A nanobody against a bacterial nucleotidyltransferase domain

The target was a bacterial protein containing a nucleotidyltransferase domain. The site combined a helical face with neighboring loops and a strand near the C-terminus.

Target sequence: MIKKNENPSNGLSQDDKESIVRILLEQKTIEKILLFGSRARKDYKSTSDIDIAIVDAQWTDRDINLAKDALEEKIKTPLKIDLVNYHGLKNERLKQHILGDGQVLYDSRKNP

Starting nanobody: QVQLQESGGGLVQPGGSLRLSCAASGSISSIISMGWYRQTPGNQRELVATITSRGRTNYADSLKGRFTISRENAENTVYLQMNSLKPEDTAIYYCKYLLFGSSGRPESYWGQGTQVTVSS

Predicted structure:
Amino acid sequence: MIKKNENPSNGLSQDDKESIVRILLEQKTIEKILLFGSRARKDYKSTSDIDIAIVDAQWTDRDINLAKDALEEKIKTPLKIDLVNYHGLKNERLKQHILGDGQVLYDSRKNP
Amino acid sequence: QVQLQESGGGLVQPGGSLRLSCAASGSISSIISMGWYRQTPGNQRELVATITSRGRTNYADSLKGRFTISRENAENTVYLQMNSLKPEDTAIYYCKYLLFGSSGRPESYWGQGTQVTVSS
């Protein structure tokens, strides 16, 4: 797909953002989806991975694996998408960076 | 645009059953998920059950298998079967549709709510 209107704060096209969010929400309800890593810190390259965290206490490792499979099957971007379960992470420094630096891609509470 | 109509609420004795329905009409675009939430006075709406366009269901832990969510694809309708009702289930029940609209963002639509009262 042709790149369109990349968000200058993270380099993610609107089409890619919409596809990621839609594919993930079609797997299971989600409280919040965060972009993290180099794209969220604004120190990315055009080839940088897309790092996504699912923030929802009801998500399991199986849910993450199914969602990874769905992304791999349906997403059109050639970039690697890394998907993590926020509540399943053991690395407290990473958890703090995700919450502190993360950019919100979807928040269920914004449209209660 | 999109209108949601809930039905099926009412007064029921403890241990009884009710079946809620929520039909969507209007310009129904890409449905992401549908669900039921409930609210008591002074509290935030809480999740009861959801079903995604892929058919996956999710329930609040507190229900312990007493409620079942289902959908009728051809009619854009979602149902909540509520069995073994308890007084603590007394609430206004709202249906919610999550659609992927023309804005390119998920958009929530809510029904007006239907009262469920469980009392002897």

Numbering ran sequentially along each chain, without an antibody scheme. All structures and changes in binding were predicted, not measured.

Initially, the binder's CDR1 met target Arg22, Leu25 and Glu26, while CDR2 lay against Glu26, Lys28 and Thr29 and reached Asp63. CDR3 covered target Glu18, Val21, Arg22, Leu25 and Tyr106. Each mutant was made from the running best, and every mutation was in the binder.

Together, p.Arg54Gly in CDR2 and p.Leu98Phe and p.Arg105Gly in CDR3 were predicted to be highly detrimental to binding. Binder Arg54 had rested on target Glu26, Leu98 had grazed Leu25 and Tyr106, and Arg105 had lacked a steady partner. The mutant could not be placed reliably, so the cause stayed unclear.

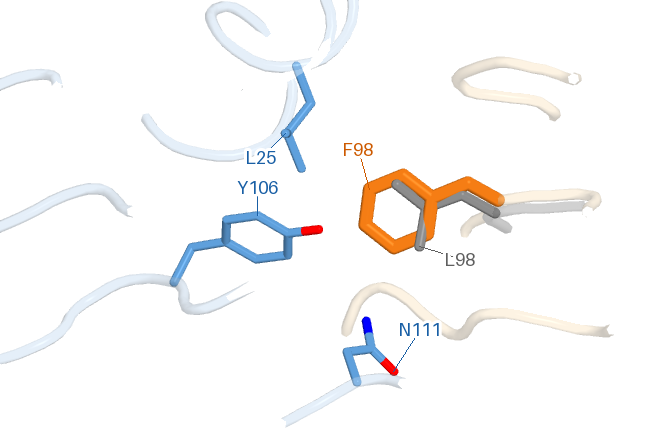
The p.Leu98Phe mutation near target Leu25, Tyr106 and Asn111, with the old side chain gray, the new one orange and target residues blue. The close-ups each come from a single predicted structure, whose polar contacts are dashed; some don't hold up in repeat predictions, and the text doesn't count them.

With p.Ser103Thr and p.Gly104Val in CDR3, the modelled binder underperformed the running best. Binder Thr103 only brushed target Glu18, as serine had, while Val104 pressed more fully against Gln14 and Glu18. The contacts did not explain the loss, though the loop may have needed glycine's flexibility.

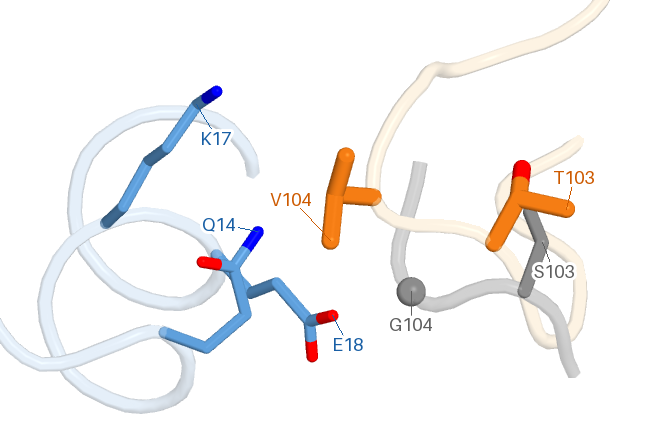
The p.Ser103Thr and p.Gly104Val mutations beside target Gln14, Lys17 and Glu18.

Against the running best, the mutant with p.Asn58Val in CDR2 and p.Ser108Met in CDR3 lost heavily on predicted affinity. Binder Asn58 had leaned on target Lys28, and binder Ser108 had hydrogen-bonded to the backbone of target Asn111. Both replacements were nonpolar, but without a dependable pose neither could be singled out.

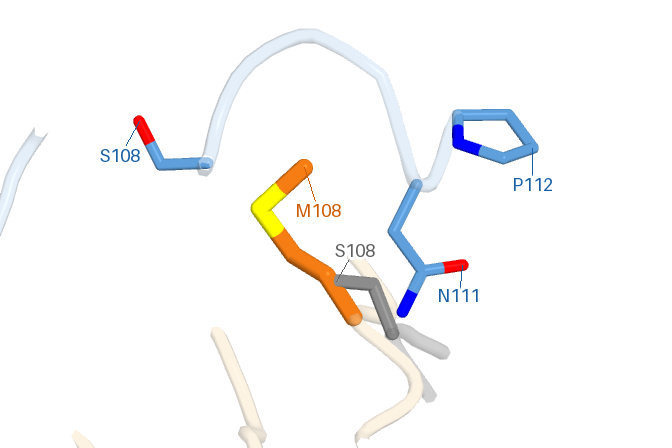
The p.Ser108Met mutation near target Ser108, Asn111 and Pro112.

For p.Ile32Thr in CDR1 with p.Ser53Ala in CDR2, we expected weaker binding than the running best's. Binder Thr32 still sat on target Leu25 and Glu26, but Ala53 lost serine's light touch on Glu26, and binder Arg54 left that residue too. Smaller side chains perhaps covered this patch less well.

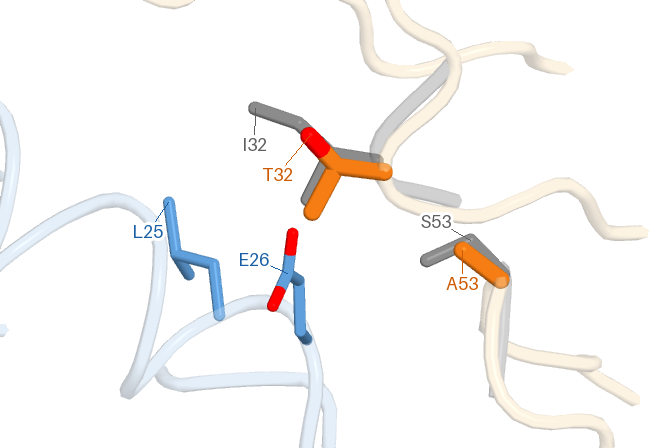
The p.Ile32Thr and p.Ser53Ala mutations beside target Leu25 and Glu26.

The pair p.Ile32Trp and p.Leu98Thr was predicted to weaken binding greatly. Both original side chains had reached target Leu25, and no convincing complex emerged without them. Tryptophan might have crowded the helix, or threonine offered too little hydrophobic surface.

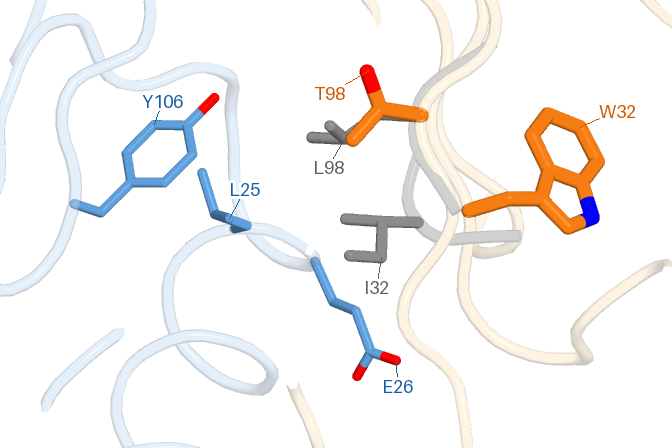
The p.Ile32Trp and p.Leu98Thr mutations, overlaid on the earlier pose, with target Leu25, Glu26 and Tyr106.

Combining p.Arg56Tyr in CDR2 with p.Leu98Trp was likely, by prediction, to be very harmful to binding. Binder Arg56 had formed a salt bridge with target Asp63, despite the nearby positive Lys28 and Arg62. Tyrosine could not supply that charge, and tryptophan added bulk near target Leu25, but the pose was too uncertain to separate these effects.

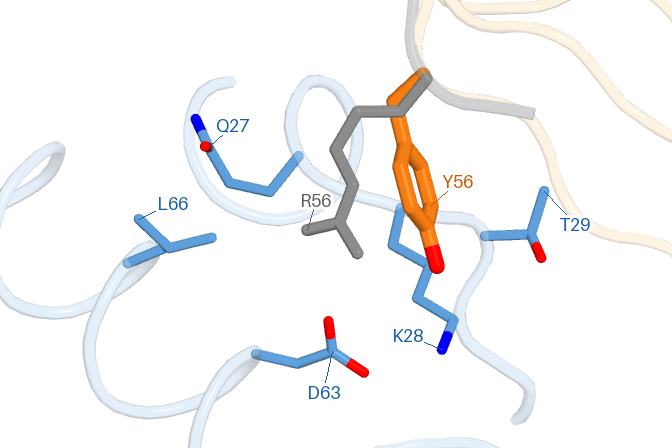
The p.Arg56Tyr mutation, overlaid on the earlier pose, with target Gln27, Lys28, Thr29, Asp63 and Leu66.

With p.Ser30Gly in CDR1, the binder was computed to perform like the running best, and the mutation was not kept. Serine's hydrogen bond to target Arg22 gave way to a glancing contact, suggesting that the bond had contributed little.

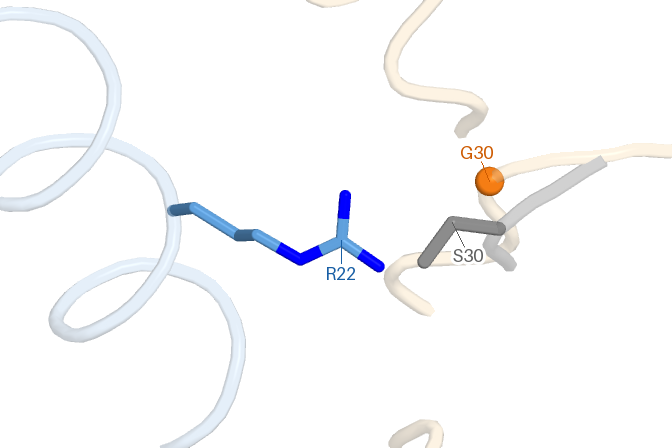
The p.Ser30Gly mutation beside target Arg22.

Against the running best, the p.Leu98Ile mutant lost on predicted affinity. Isoleucine still grazed target Tyr106 but missed Leu25. Binder Glu107 gained contact with target Pro112, while binder Ser108 and Trp110 lost their hydrogen bonds to the backbone of Asn111 and Pro112. Since leucine and isoleucine are isomers, shape probably mattered here beyond hydrophobicity.

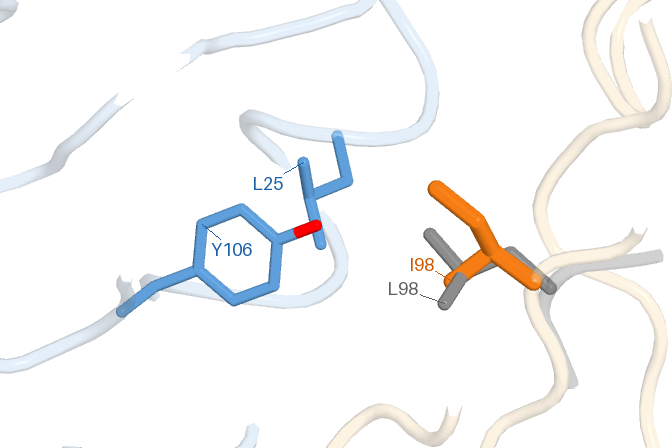
The p.Leu98Ile mutation near target Leu25 and Tyr106.

For p.Ser108Phe, we expected binding on par with the running best's, and serine stayed. The ring lay along target Ser108, Arg109, Lys110 and Asn111, with a backbone hydrogen bond to Asn111. Binder Arg105 and Glu107 reached target Pro112, but binder Trp110 lost its hydrogen bond there. Rearranging contacts on this tail apparently earned little.

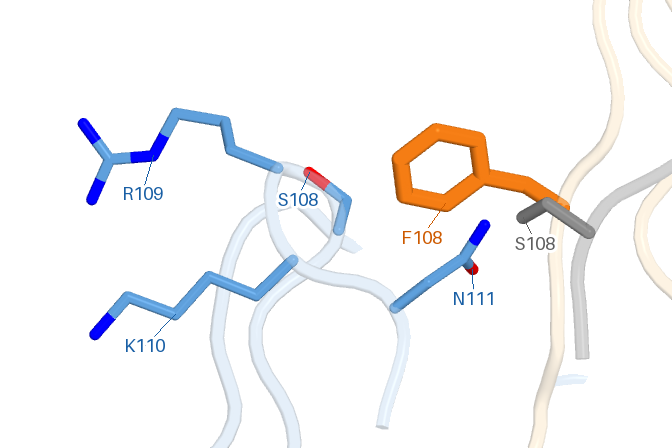
The p.Ser108Phe mutation beside target Ser108, Arg109, Lys110 and Asn111.

On its own, p.Asn58Gln was predicted to strengthen binding, and this mutant became the running best. Glutamine kept the contact with target Lys28 and added hydrogen bonds to Thr29, including its backbone. One extra methylene presumably brought the amide within reach.

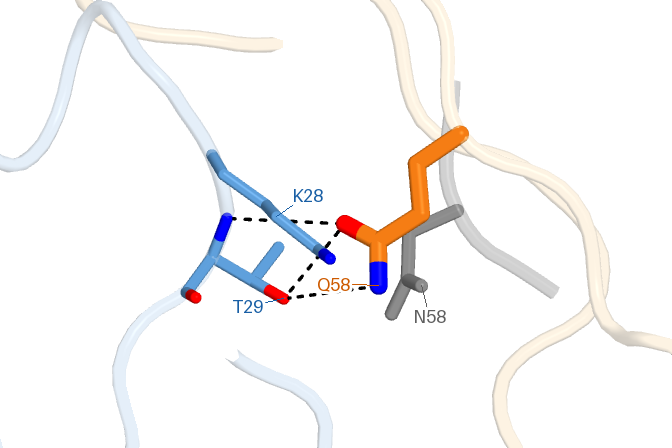
The p.Asn58Gln mutation beside target Lys28 and Thr29.

The set p.Arg54Lys, p.Gly104Asp and p.Pro106Ser was predicted to be strongly detrimental, and gave no trustworthy pose. Binder Pro106 in CDR3 had nestled against target Val21, Leu25 and Tyr106, a hydrophobic patch that serine would suit poorly. Asp104 might also have been repelled by target Glu18, whereas Lys54 preserved arginine's charge.

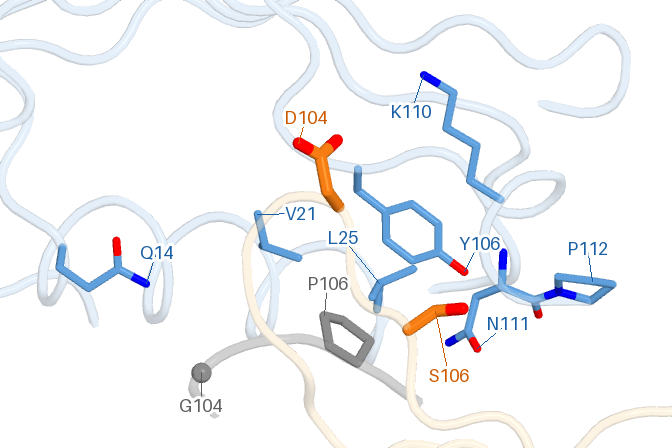
The p.Gly104Asp and p.Pro106Ser mutations, overlaid on the earlier pose, with target Gln14, Val21, Leu25 and Tyr106.

With p.Ile32Gln, p.Arg56Ser and p.Leu98Thr, the modelled binder fell far short of the running best. Binder Arg56 had by then been near target Arg62 without a steady salt bridge. The other mutations made the side chains around target Leu25 polar, a plausible cost, although the resulting placement was unreliable.

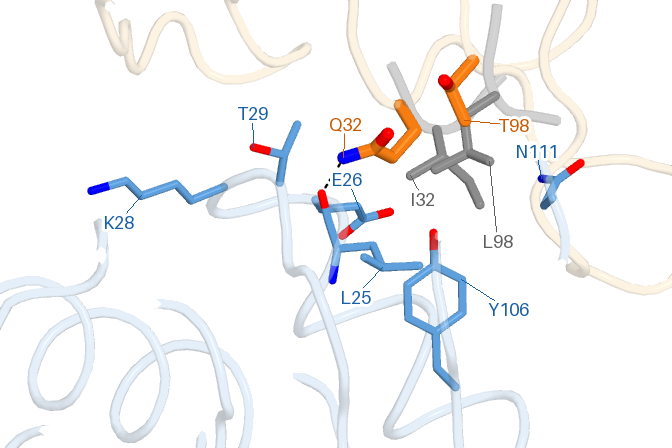
The p.Ile32Gln and p.Leu98Thr mutations near target Leu25, Glu26 and Tyr106.

Against the running best, the mutant with p.Ile32Tyr and, in CDR3, p.Glu107Leu lost badly on predicted affinity. Its binding geometry was unresolved. Binder Glu107 had only skimmed target Asn111, so suspicion fell more on fitting a ring where Ile32 had met target Leu25 and Glu26.

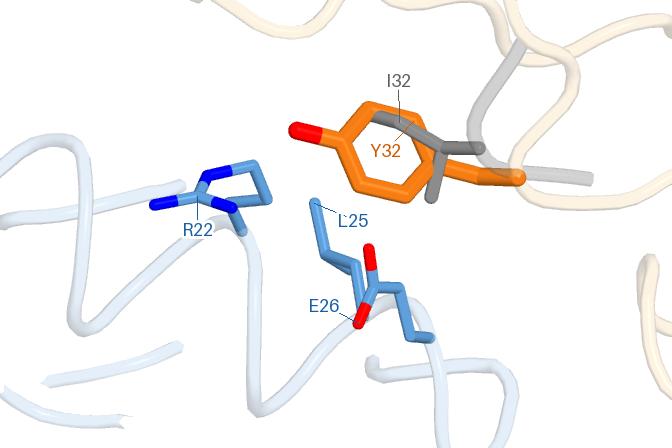
The p.Ile32Tyr mutation near target Arg22, Leu25 and Glu26.

For p.Phe100Met with p.Arg105Tyr, both in CDR3, we expected much stronger binding than the running best's, and both were carried forward. Binder Met100 kept phenylalanine's contact with target Arg22 but left Glu18. Where arginine had found no steady partner, binder Tyr105 lay against target Tyr106 and hydrogen-bonded to the backbone of Asp107. Binder Gln58 also settled onto target Thr29, while binder Ser108 lost its bond to Asn111 and Trp110 left Pro112. The new aromatic anchor offered a likely explanation, but neither mutation was tested alone.

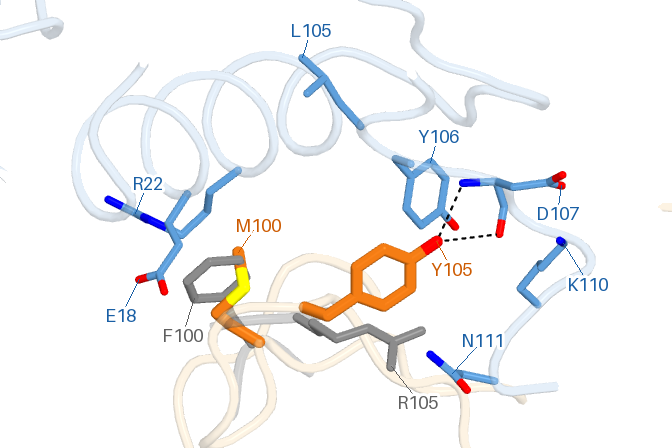
The p.Phe100Met and p.Arg105Tyr mutations with target Glu18, Arg22, Tyr106 and Asp107.

In this new background, p.Ser30Gly was predicted to leave binding about unchanged, and was set aside. Serine now only brushed target Arg22, so glycine's lack of contact gave up little.

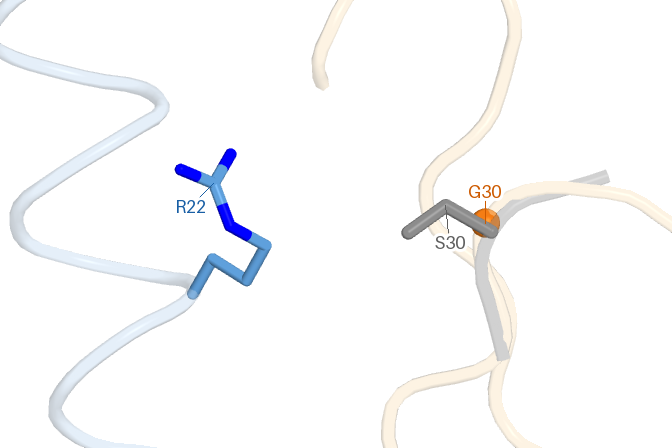
The p.Ser30Gly mutation near target Arg22.

Relative to the running best, p.Pro106Ile was predicted to be severely detrimental. Isoleucine retained target Val21 and Tyr106 but lost Leu25, and binder Tyr105 lost its hold on target Tyr106 and Asp107. Proline's rigid ring had probably both fitted the patch and positioned its neighbor.

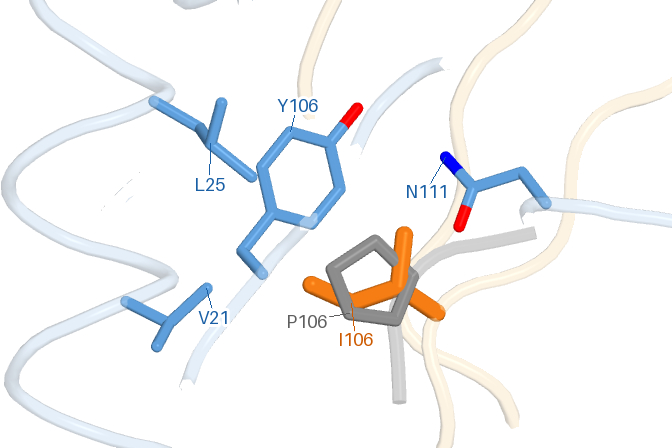
The p.Pro106Ile mutation beside target Val21, Leu25 and Tyr106.

With p.Ile31Phe in CDR1, p.Arg54Ile, and p.Leu99Lys in CDR3, the modelled binder outperformed the running best, and all three were kept. Binder positions 31 and 99 had no steady target contact before or after. Ile54 still rested on target Glu26 but removed a positive charge near target Lys74. That relief may have helped, although it was not isolated, and binder Leu98 lost its packing against target Leu25.

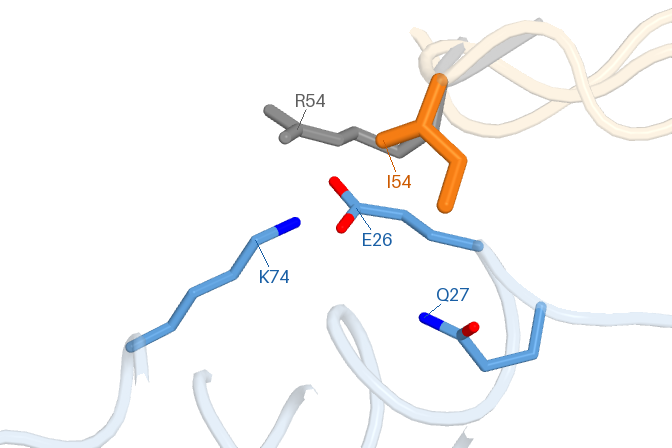
The p.Arg54Ile mutation with target Glu26, Gln27 and Lys74.

This mutant was the best overall, combining p.Ile31Phe, p.Arg54Ile, p.Asn58Gln, p.Leu99Lys, p.Phe100Met and p.Arg105Tyr. It had a confidently modelled interface and was predicted to bind far better than the starting nanobody.

Final sequence: QVQLQESGGGLVQPGGSLRLSCAASGSISSFISMGWYRQTPGNQRELVATITSIGRTQYADSLKGRFTISRENAENTVYLQMNSLKPEDTAIYYCKYLKMGSSGYPESYWGQGTQVTVSS

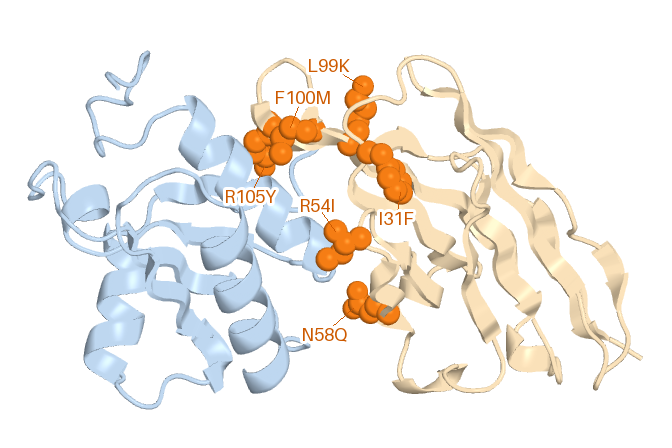
The final complex, with the target pale blue, the binder pale orange and side chains differing from the start as orange spheres.

The predictions favored compact hydrophobic side chains around target Val21, Leu25 and Tyr106: binder Pro106 above all, with Ile32 and Leu98. Beside them, they favored the pairing of Met100, on target Val21 and Arg22, with Tyr105, whose ring and hydrogen bond engaged the target's strand. In CDR2, the clearest preference was for Gln58, an amide long enough to reach target Thr29. The best design also had Thr50 on target Thr29, Thr52 and Ser53 hydrogen-bonding to Glu26, uncharged Ile54 packing there, and Arg56 paired with target Asp63.

The predictions argued against replacing binder Pro106 or Leu98, even with isoleucine. Less certainly, since these mutations came in combinations, they disfavored aromatic or polar residues at binder position 32 and replacing Arg56 or Gly104. Binder Ser30's contact with target Arg22, and extra packing from position 108 on the target's tail, appeared to offer little.